# Side-chain swaps in a minibinder for a Clostridioides difficile AraC family regulator

The target was an AraC family transcriptional regulator from Clostridioides difficile.

Target sequence: MSILEMFSEYSKQDRYYNNILNHLIMVFFAKLLRGYENSIEVPNMTKKDNLKNTHILTYIQDNYFDITLEEFANEFHFSIPYCSKIIKEIAGCNFTQLLQRIRLERAESLLINTNISIADISNNVGYPNVEHFIRLFNKKYNMSPSKYRKNTSKI

Starting binder sequence: SPELRALAGLYPLLRASAVQYRANRVADRKRRTGLPDEDIEEIGRNELAFLYSVIDRETAEIARALQ

Modelled complex:
């Protein structure tokens, strides 16, 4: 993808062009940085490890809905035990706990910024069982999702 | 030309968007990782410099093609 598509949208200014342009820019930057991060050579082990760790966390953040440890390991060409070690070192918790953290933080954002039902939020963040989601949310935030929304909703 | 004027308007928008995109990535890294703040900021500066270099190169290529 190049700036040509963005240029066409900006020049024409047809219906929805600003919204389309903003999304094109975000896709463009994301793809550029993905390629950039994959091509970086780090002069020492510490810098190389830090950049690789950034790629790993960003990948998990972008794919949290249904990613498994096996899929993650295959993407980065690592063994499963090595991935478990890296995730523990980077995030301070195991893979399951990291996904749970990411999913619950996304749910928190949806509770604050939308009127989407608790059941739909659960499904949107990758928890098909709403009762399980409610238990996990209560454990992390010390209250139910409904009570959290009541206390914090911006809408 | 109308095309060159449009490109002149788009260019600063792309660079400003890159600044915001980098800021969001820095904030996300601080929230999600245990990396030192100075390392996170260095990554962000390098990412922005890269984004700028691509924006500058591709807009220059388009400008040349329009002439």
């Amino acid at each position: 993808m190049s700036i040509l598509e963005m240029f066409s949208e900006y020049s024409k200014q047809d219906r929805y062009y600003n919204n389309i342009l903003n999304h094109l820019i975000m896709v463009f930057f994301a793809k550029l940085l993905r390629g950039y991060e994959n091509s970086i050579e780090v002069p020492n082990m510490t810098k190389k490890d830090n950049l690789k760790n950034t790629h790993i966390l960003t990948y998990i953040q972008d794919n949290y809905f249904d990613i498994t440890l096996e899929e993650f390991a295959n993407e980065f060409h690592f063994s499963i035990p090595y991935c478990s070690k890296i995730i523990k070192e980077i995030a301070g918790c195991n893979f399951t706990q990291l996904l749970q953290r990411i999913r619950l933080e996304r749910a928190e954002s949806l509770l604050i910024n939308t009127n989407i039902s608790i059941a739909d939020i659960s499904n949107n963040v990758g928890y098909p069982n709403v009762e399980h989601f409610i238990r996990l949310f209560n454990k992390k935030y010390n209250m139910s999702p409904s009570k959290y929304r009541k206390n914090t909703s911006k809408i | 030309s109308p095309e060159l004027r449009a490109l002149a308007g788009l260019y600063p928008l792309l660079r400003a968007s890159a600044v915001q995109y980098r800021a969001n990535r820095v904030a996300d890294r601080k929230r999600r990782t245990g990396l030192p703040d100075e390392d996170i900021e260095e990554i962000g500066r390098n990412e922005l410099a890269f984004l700028y270099s691509v924006i500058d190169r591709e807009t220059a290529e388009i400008a040349r093609a329009l002439q």

All structures and binding effects described here were predicted by computation, not measured experimentally.

## The helical face and its charged edge

Step 1 introduced L7Q/L10E/R29E into the starting design, the first parent. Binder L7 had rested on target F7, L10 had lain among target M6, F7, Y10 and L21, and R29 had formed a salt bridge with target E37. The combination was predicted to be highly unfavorable and was dropped. No reliable pose emerged. Polar groups facing a hydrophobic patch probably cost binding, as might an acid placed near target E37.

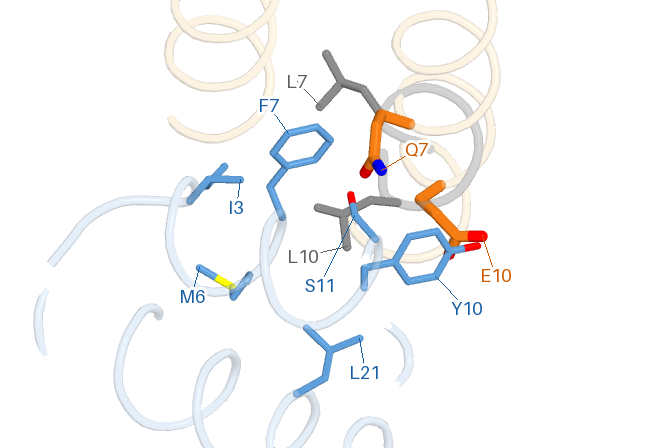
L10E and L7Q on the parent's pose near target M6, F7, Y10 and L21, with old side chains gray, new ones orange and target residues blue. Here and below, any dashes link polar atoms that lie close in one sampled model; the description keeps to bonds found in a majority of the models.

Step 2 made E42A/L51M/I62V. Binder E42 had no lasting target contact, L51 had met target F29, L32 and L33, and I62 had met target I3, L4 and F7. Against the parent, modelled binding was about equivalent, and the parent was retained. M51 lost target L32, V62 reached only target I3, and binder L10 left target L21. These conservative hydrophobic swaps appeared tolerable despite the thinner packing.

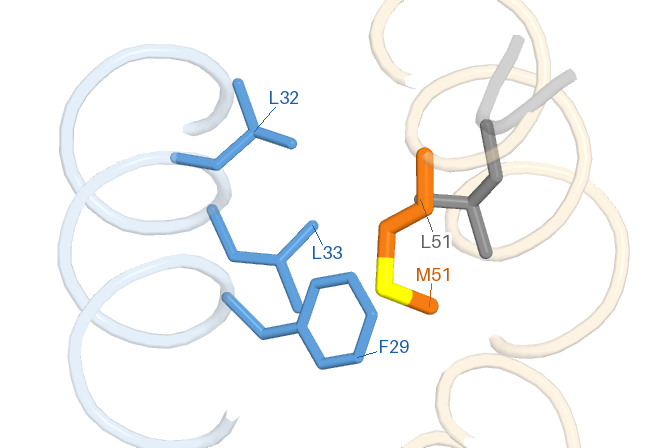
L51M beside target F29, L32 and L33.

Step 3 combined G9W/D39Q/L66I. Binder G9 had grazed target Y10, D39 had made no persistent contact, and L66 had leaned on target F7. With these swaps, engagement was expected to be impaired, so they were set aside. W9 settled against target Y10 and I66 kept target F7, but the binder moved, and its L10 and L13 both lost Y10. The tryptophan may have displaced existing packing instead of adding to it.

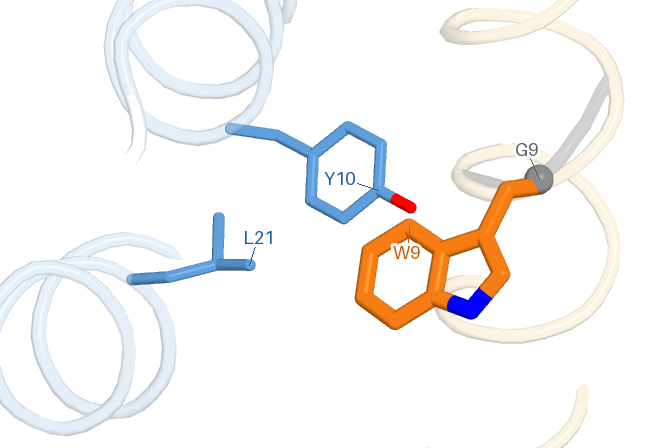
G9W near target Y10 and L21, with the parent laid onto the new pose.

Step 4 tested R29Q/N46F/E47P. Binder R29 had paired with target E37, N46 had brushed target Y36, and E47 had lain against target L33 and Y36, close to the like charge of E37. Under these swaps, predicted affinity went down, and the parent stayed. The salt bridge disappeared and P47 held only target Y36. In a shifted pose, F46 reached target L33 while binder Y21 and L51 lost it. The missing ion pair and a proline within the second helix were both plausible causes.

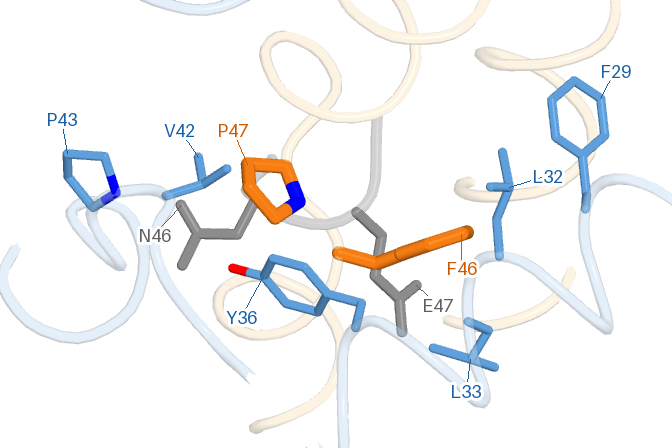
E47P and N46F near target L32, L33 and Y36, with the parent laid onto the new pose.

Step 5 made A18E/Y21H/L51M. All three binder positions had touched target F29, with Y21 also covering target M26 and L33, and L51 target L32 and L33. Computed affinity decreased sharply relative to the parent, and the variant was discarded. It had no dependable pose. Because L51M had been tolerated in step 2, suspicion fell on the charge and polarity brought against the F29 ring from positions 18 and 21.

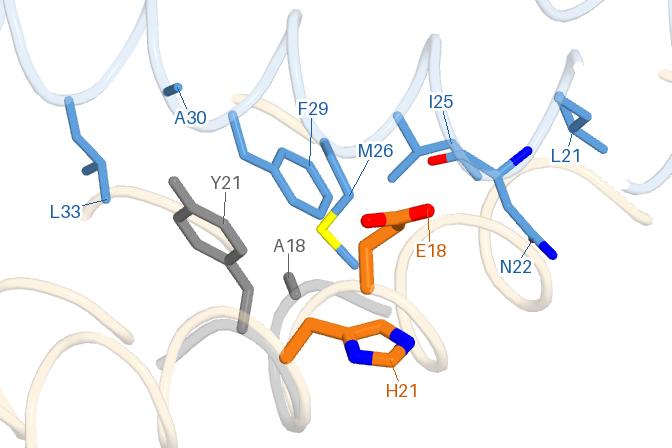
Y21H and A18E on the parent's pose near target M26, F29 and L33.

Step 6 introduced L7A/L10Q/I62N. Binder L7, L10 and I62 had converged on target F7, with L10 extending to target M6, Y10 and L21, and I62 to target I3 and L4. The set was predicted to be very unfavorable and was not kept. The binder could not be placed with confidence. As in step 1, stripping hydrophobic cover from target F7 was the likely problem, and here no added charge was involved.

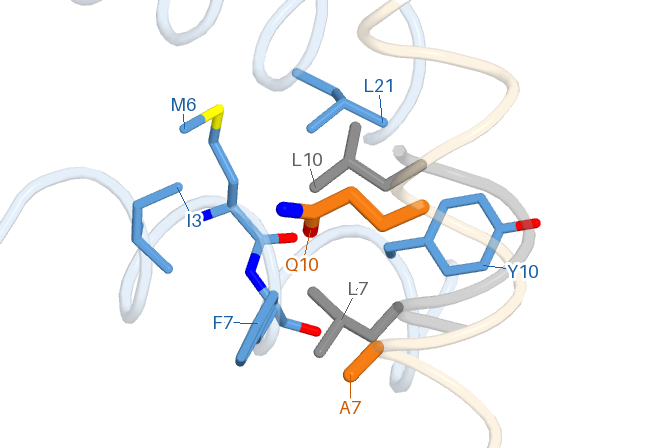
L10Q and L7A near target M6, F7, Y10 and L21.

Step 7 tested R25E/L35I/F50P. Binder R25 had lain on target L33 and bridged to target E37, the loop residue L35 had no regular contact, and F50 had covered target L32 and Y36. Compared with the parent, the variant was modelled as far worse and was rejected. The pose changed, E25 came away from the target, and P50 kept only target Y36. I35 met target K52, I56, F76 and F78, outside the original site. Charge reversal beside target E37 and a helix-disrupting proline probably outweighed that gain.

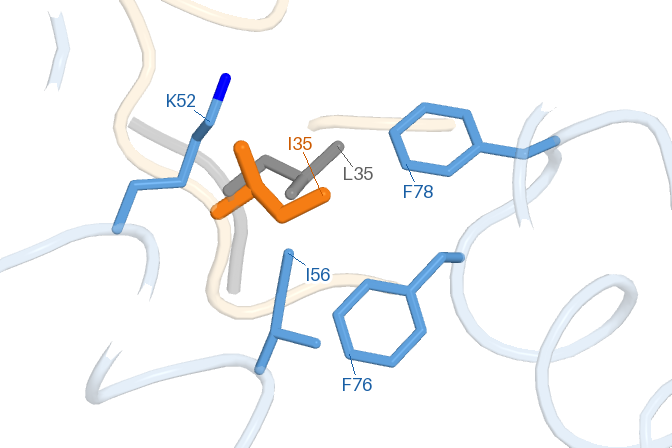
L35I among target K52, I56, F76 and F78, with the parent laid onto the new pose.

## The target's N-terminal segment and the patch around F29

Step 8 made E3R/F50H/E58Q. Binder E3 had skimmed target F7, F50 had covered target L32 and Y36, and E58 had rested on target I3 and hydrogen-bonded to its backbone. Once the binder took on these swaps, its predicted engagement was enhanced, and it became the new parent. Q58 bonded to the backbone of both target M1 and I3 and lay against target S2 and I3. R3 remained marginal, and H50 kept only target Y36. An amide can donate as well as accept hydrogen bonds, which may have suited the exposed backbone, although no swap was tested alone.

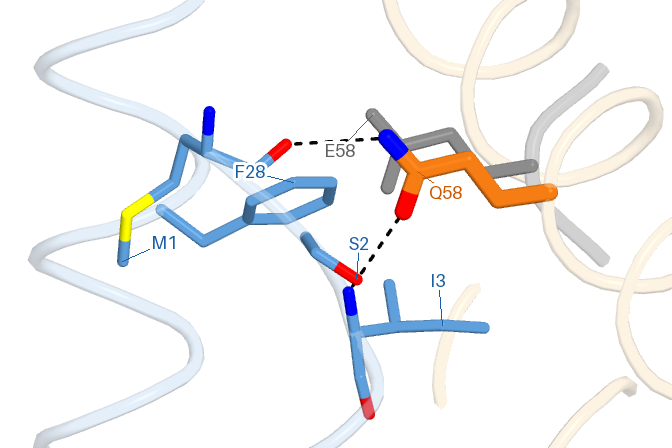
E58Q beside target M1, S2 and I3.

Step 9 combined A6H/L51F/Y52L. Binder A6 had sat against target S11, L51 had met target F29, L32 and L33, and Y52 had no stable contact. Under these swaps, computed affinity fell steeply, and none was carried forward. H6 hydrogen-bonded to target S11 and touched target Y10, F51 kept the leucine's partners, and binder L14 gained target M6. These contacts did not explain the loss.

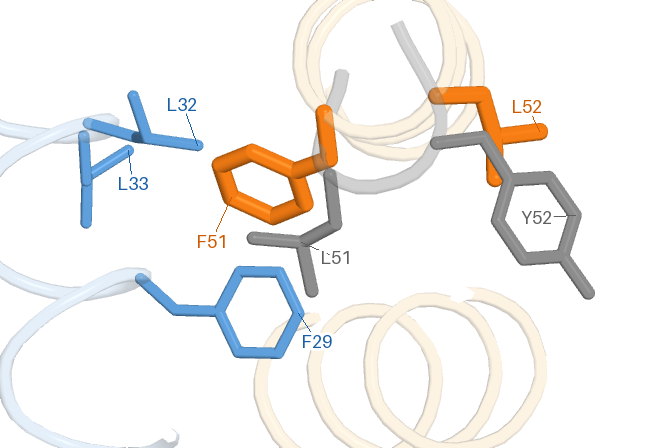
L51F and Y52L near target F29, L32 and L33.

Step 10 tested A6H/I43R/L51F. Binder A6 and L51 began as in step 9, and I43 had no consistent target contact. With the parent as reference, predicted affinity decreased greatly, so the parent stood. H6 again bonded to target S11 and F51 held the same patch, while R43 only grazed target E37 and I40. The binder shifted, and its Y21 lost target L33. A6H and L51F were common to both losses, but these steps could not separate them.

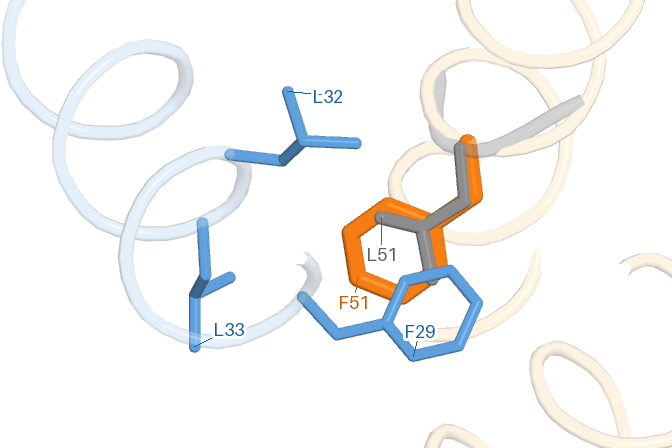
L51F against target F29, L32 and L33, with the parent laid onto the new pose.

Step 11 introduced L7F/A18M/T59W. Binder L7 had rested on target F7, A18 on target F29, and T59 had only brushed target I3. The swaps were computed to be strongly unfavorable and were abandoned. The new phenylalanine added target I3, M18 kept target F29, and W59 reached target I3 and T114. However, the pose moved, binder I55 left target F29, and Q58 lost its bond to target M1. Enlarging all three side chains may have levered the helices out of their fit.

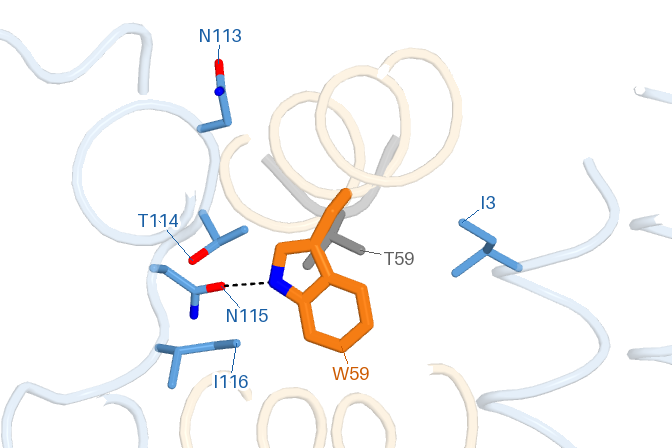
W59 from the T59W swap near target I3 and T114, with the parent laid onto the new pose.

Step 12 made R22I/I43R/L51F. Neither binder R22 nor I43 had held a steady contact, whereas L51 had met target F29, L32 and L33. Against the parent, the variant was predicted to bind better, and it took over as parent. In an adjusted pose, R43 formed a salt bridge with target E37, F51 covered the leucine's patch, and binder H50 gained target L32. I22 stayed off the target. This variant differed from that of step 10 only at positions 6 and 22, suggesting that H6 had been harmful, that I22 helped indirectly, or both.

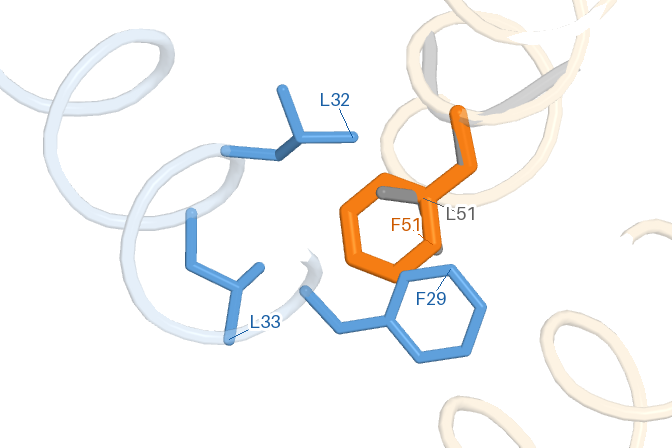
L51F beside target F29, L32 and L33, with the previous parent laid onto the new pose.

## The aromatic side chains of the target face

Step 13 tested R3F/G9Y/H50E. Binder R3 and G9 had lightly touched target F7 and Y10, respectively, and H50 had lain on target L32 and Y36. With these swaps, engagement was expected to be severely impaired, and the parent was kept. No credible pose was obtained. A carboxylate would suit the L32 and Y36 surface poorly, and a ring at position 9 might have crowded target Y10, as suspected in step 3.

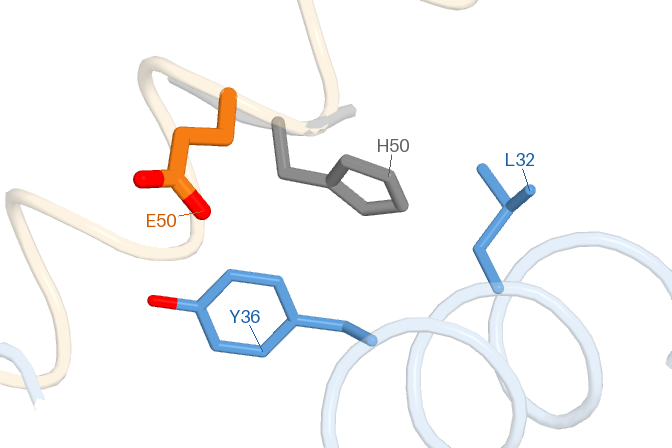
H50E on the parent's pose beside target L32 and Y36.

Step 14 combined R3Y/L13I/L14F. Binder R3 had skirted target F7, L13 had leaned on target Y10, and L14 had fitted against target I3 and I25. Under these swaps, modelled affinity dropped substantially, and they were discarded. The complex had no well-defined arrangement. Since both leucines were replaced by other hydrophobic residues, shape may have mattered: phenylalanine is bulkier, and isoleucine branches close to the helix backbone.

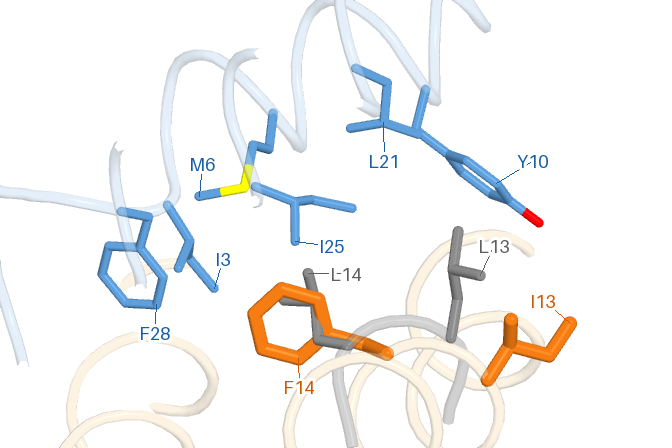
L14F and L13I on the parent's pose near target I3, Y10 and I25.

Step 15 made A6D/G9T/Y21F. Binder A6 had touched target S11, G9 had grazed target Y10, and Y21 had spanned target M26, F29 and L33. Predicted affinity decreased relative to the parent, which was retained. D6 hydrogen-bonded to target S11, and both D6 and T9 met target Y10, but binder L10 and L13 lost that ring as the pose moved. F21 gave up target L33, and H50 left target L32. Larger residues at positions 6 and 9 may have displaced the leucines, echoing step 3.

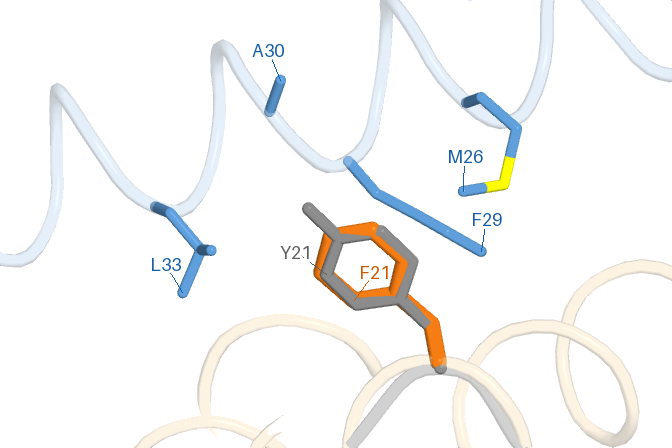
Y21F near target M26, F29 and L33, with the parent laid onto the new pose.

Step 16 introduced Y21E/L35H/F51V. Binder Y21 and F51 had shared target F29 and L33, also reaching target M26 and L32, respectively, while L35 had no lasting contact. The set was predicted to be markedly unfavorable and was dropped. The binder shifted, and E21 retained only target F29. V51 kept the same partners, though presumably with less surface, and binder I22 gained target L33. Exchanging two rings for an acid and a small side chain probably left this hydrophobic patch poorly covered.

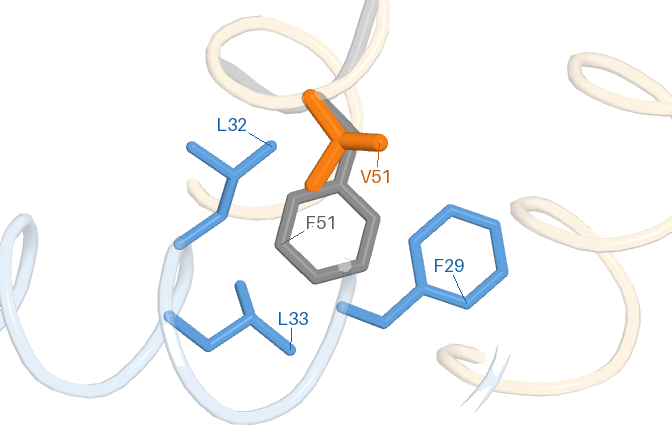
F51V beside target F29, L32 and L33, with the parent laid onto the new pose.

Step 17 tested L10P/F51P/V54I. Binder L10 had contacted target M6, F7 and Y10, F51 target F29, L32 and L33, and V54 target F28 and L32. Against the parent, computed binding was far worse, and the swaps were not adopted. No trustworthy pose remained. Proline lacks the backbone NH that sustains a helix, so placing one at a central contact in each helix probably masked any effect of V54I.

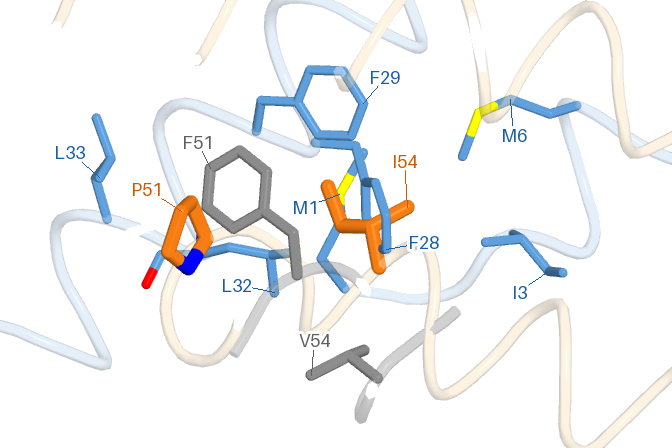
F51P and V54I on the parent's pose near target F28, F29, L32 and L33.

Step 18 made A6P/G44S/N46V. Binder A6 had sat on target S11, G44 had no regular contact, and N46 had brushed target Y36. When the binder took on these swaps, its modelled engagement was impaired, and the parent was kept. P6 touched target F7, Y10 and S11, and V46 met target Y36. Yet the pose shifted, binder R25 lost its salt bridge to target E37, and H50 left target L32. Those losses probably outweighed the added packing.

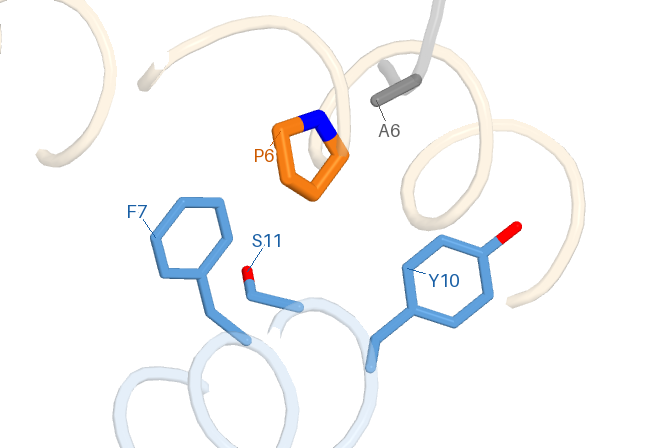
A6P beside target F7, Y10 and S11.

## The complete interface

The best design overall was that of step 12, which carried E3R/R22I/I43R/F50H/L51F/E58Q. It had a confidently modelled interface and was predicted to bind far better than the starting design.

Final binder sequence: SPRLRALAGLYPLLRASAVQYIANRVADRKRRTGLPDEDIEERGRNELAHFYSVIDRQTAEIARALQ

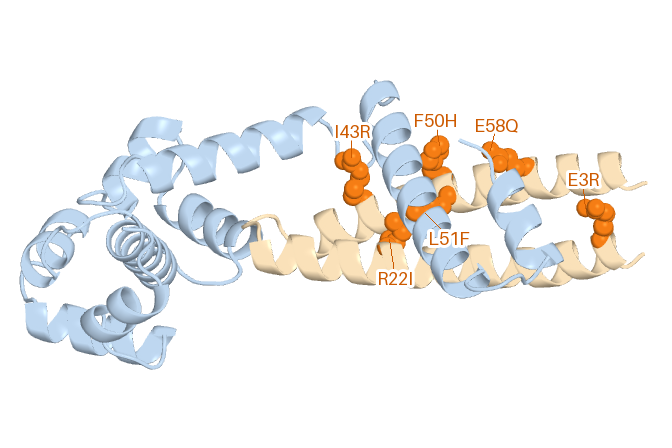
The whole final complex, with the target pale blue, the binder pale orange and side chains that differ from the start as orange spheres.

Because every step changed several residues, preferences at single positions remained inferences. The predictions favored close-fitting hydrophobic cover of two target patches. Around target I3, F7 and Y10, this came from the aliphatic binder residues L7, L10, L13, L14, I62 and L66. Around target F29, L32 and L33, it came from a small A18, an aromatic Y21, V54 and a sizeable hydrophobic residue at position 51, where phenylalanine was retained and leucine or methionine also served.

At the margins, the predictions favored arginines at binder positions 25 and 43 facing target E37, an uncharged ring at position 50 against target L32 and Y36, and glutamine at position 58 bonding to the target's N-terminal backbone. Small residues fared best at binder positions 6 and 9, where larger ones added contacts without any predicted benefit. The predictions disfavored polar or acidic swaps on the hydrophobic patches, new acids near target E37, prolines in either helix, and extra bulk that displaced established packing.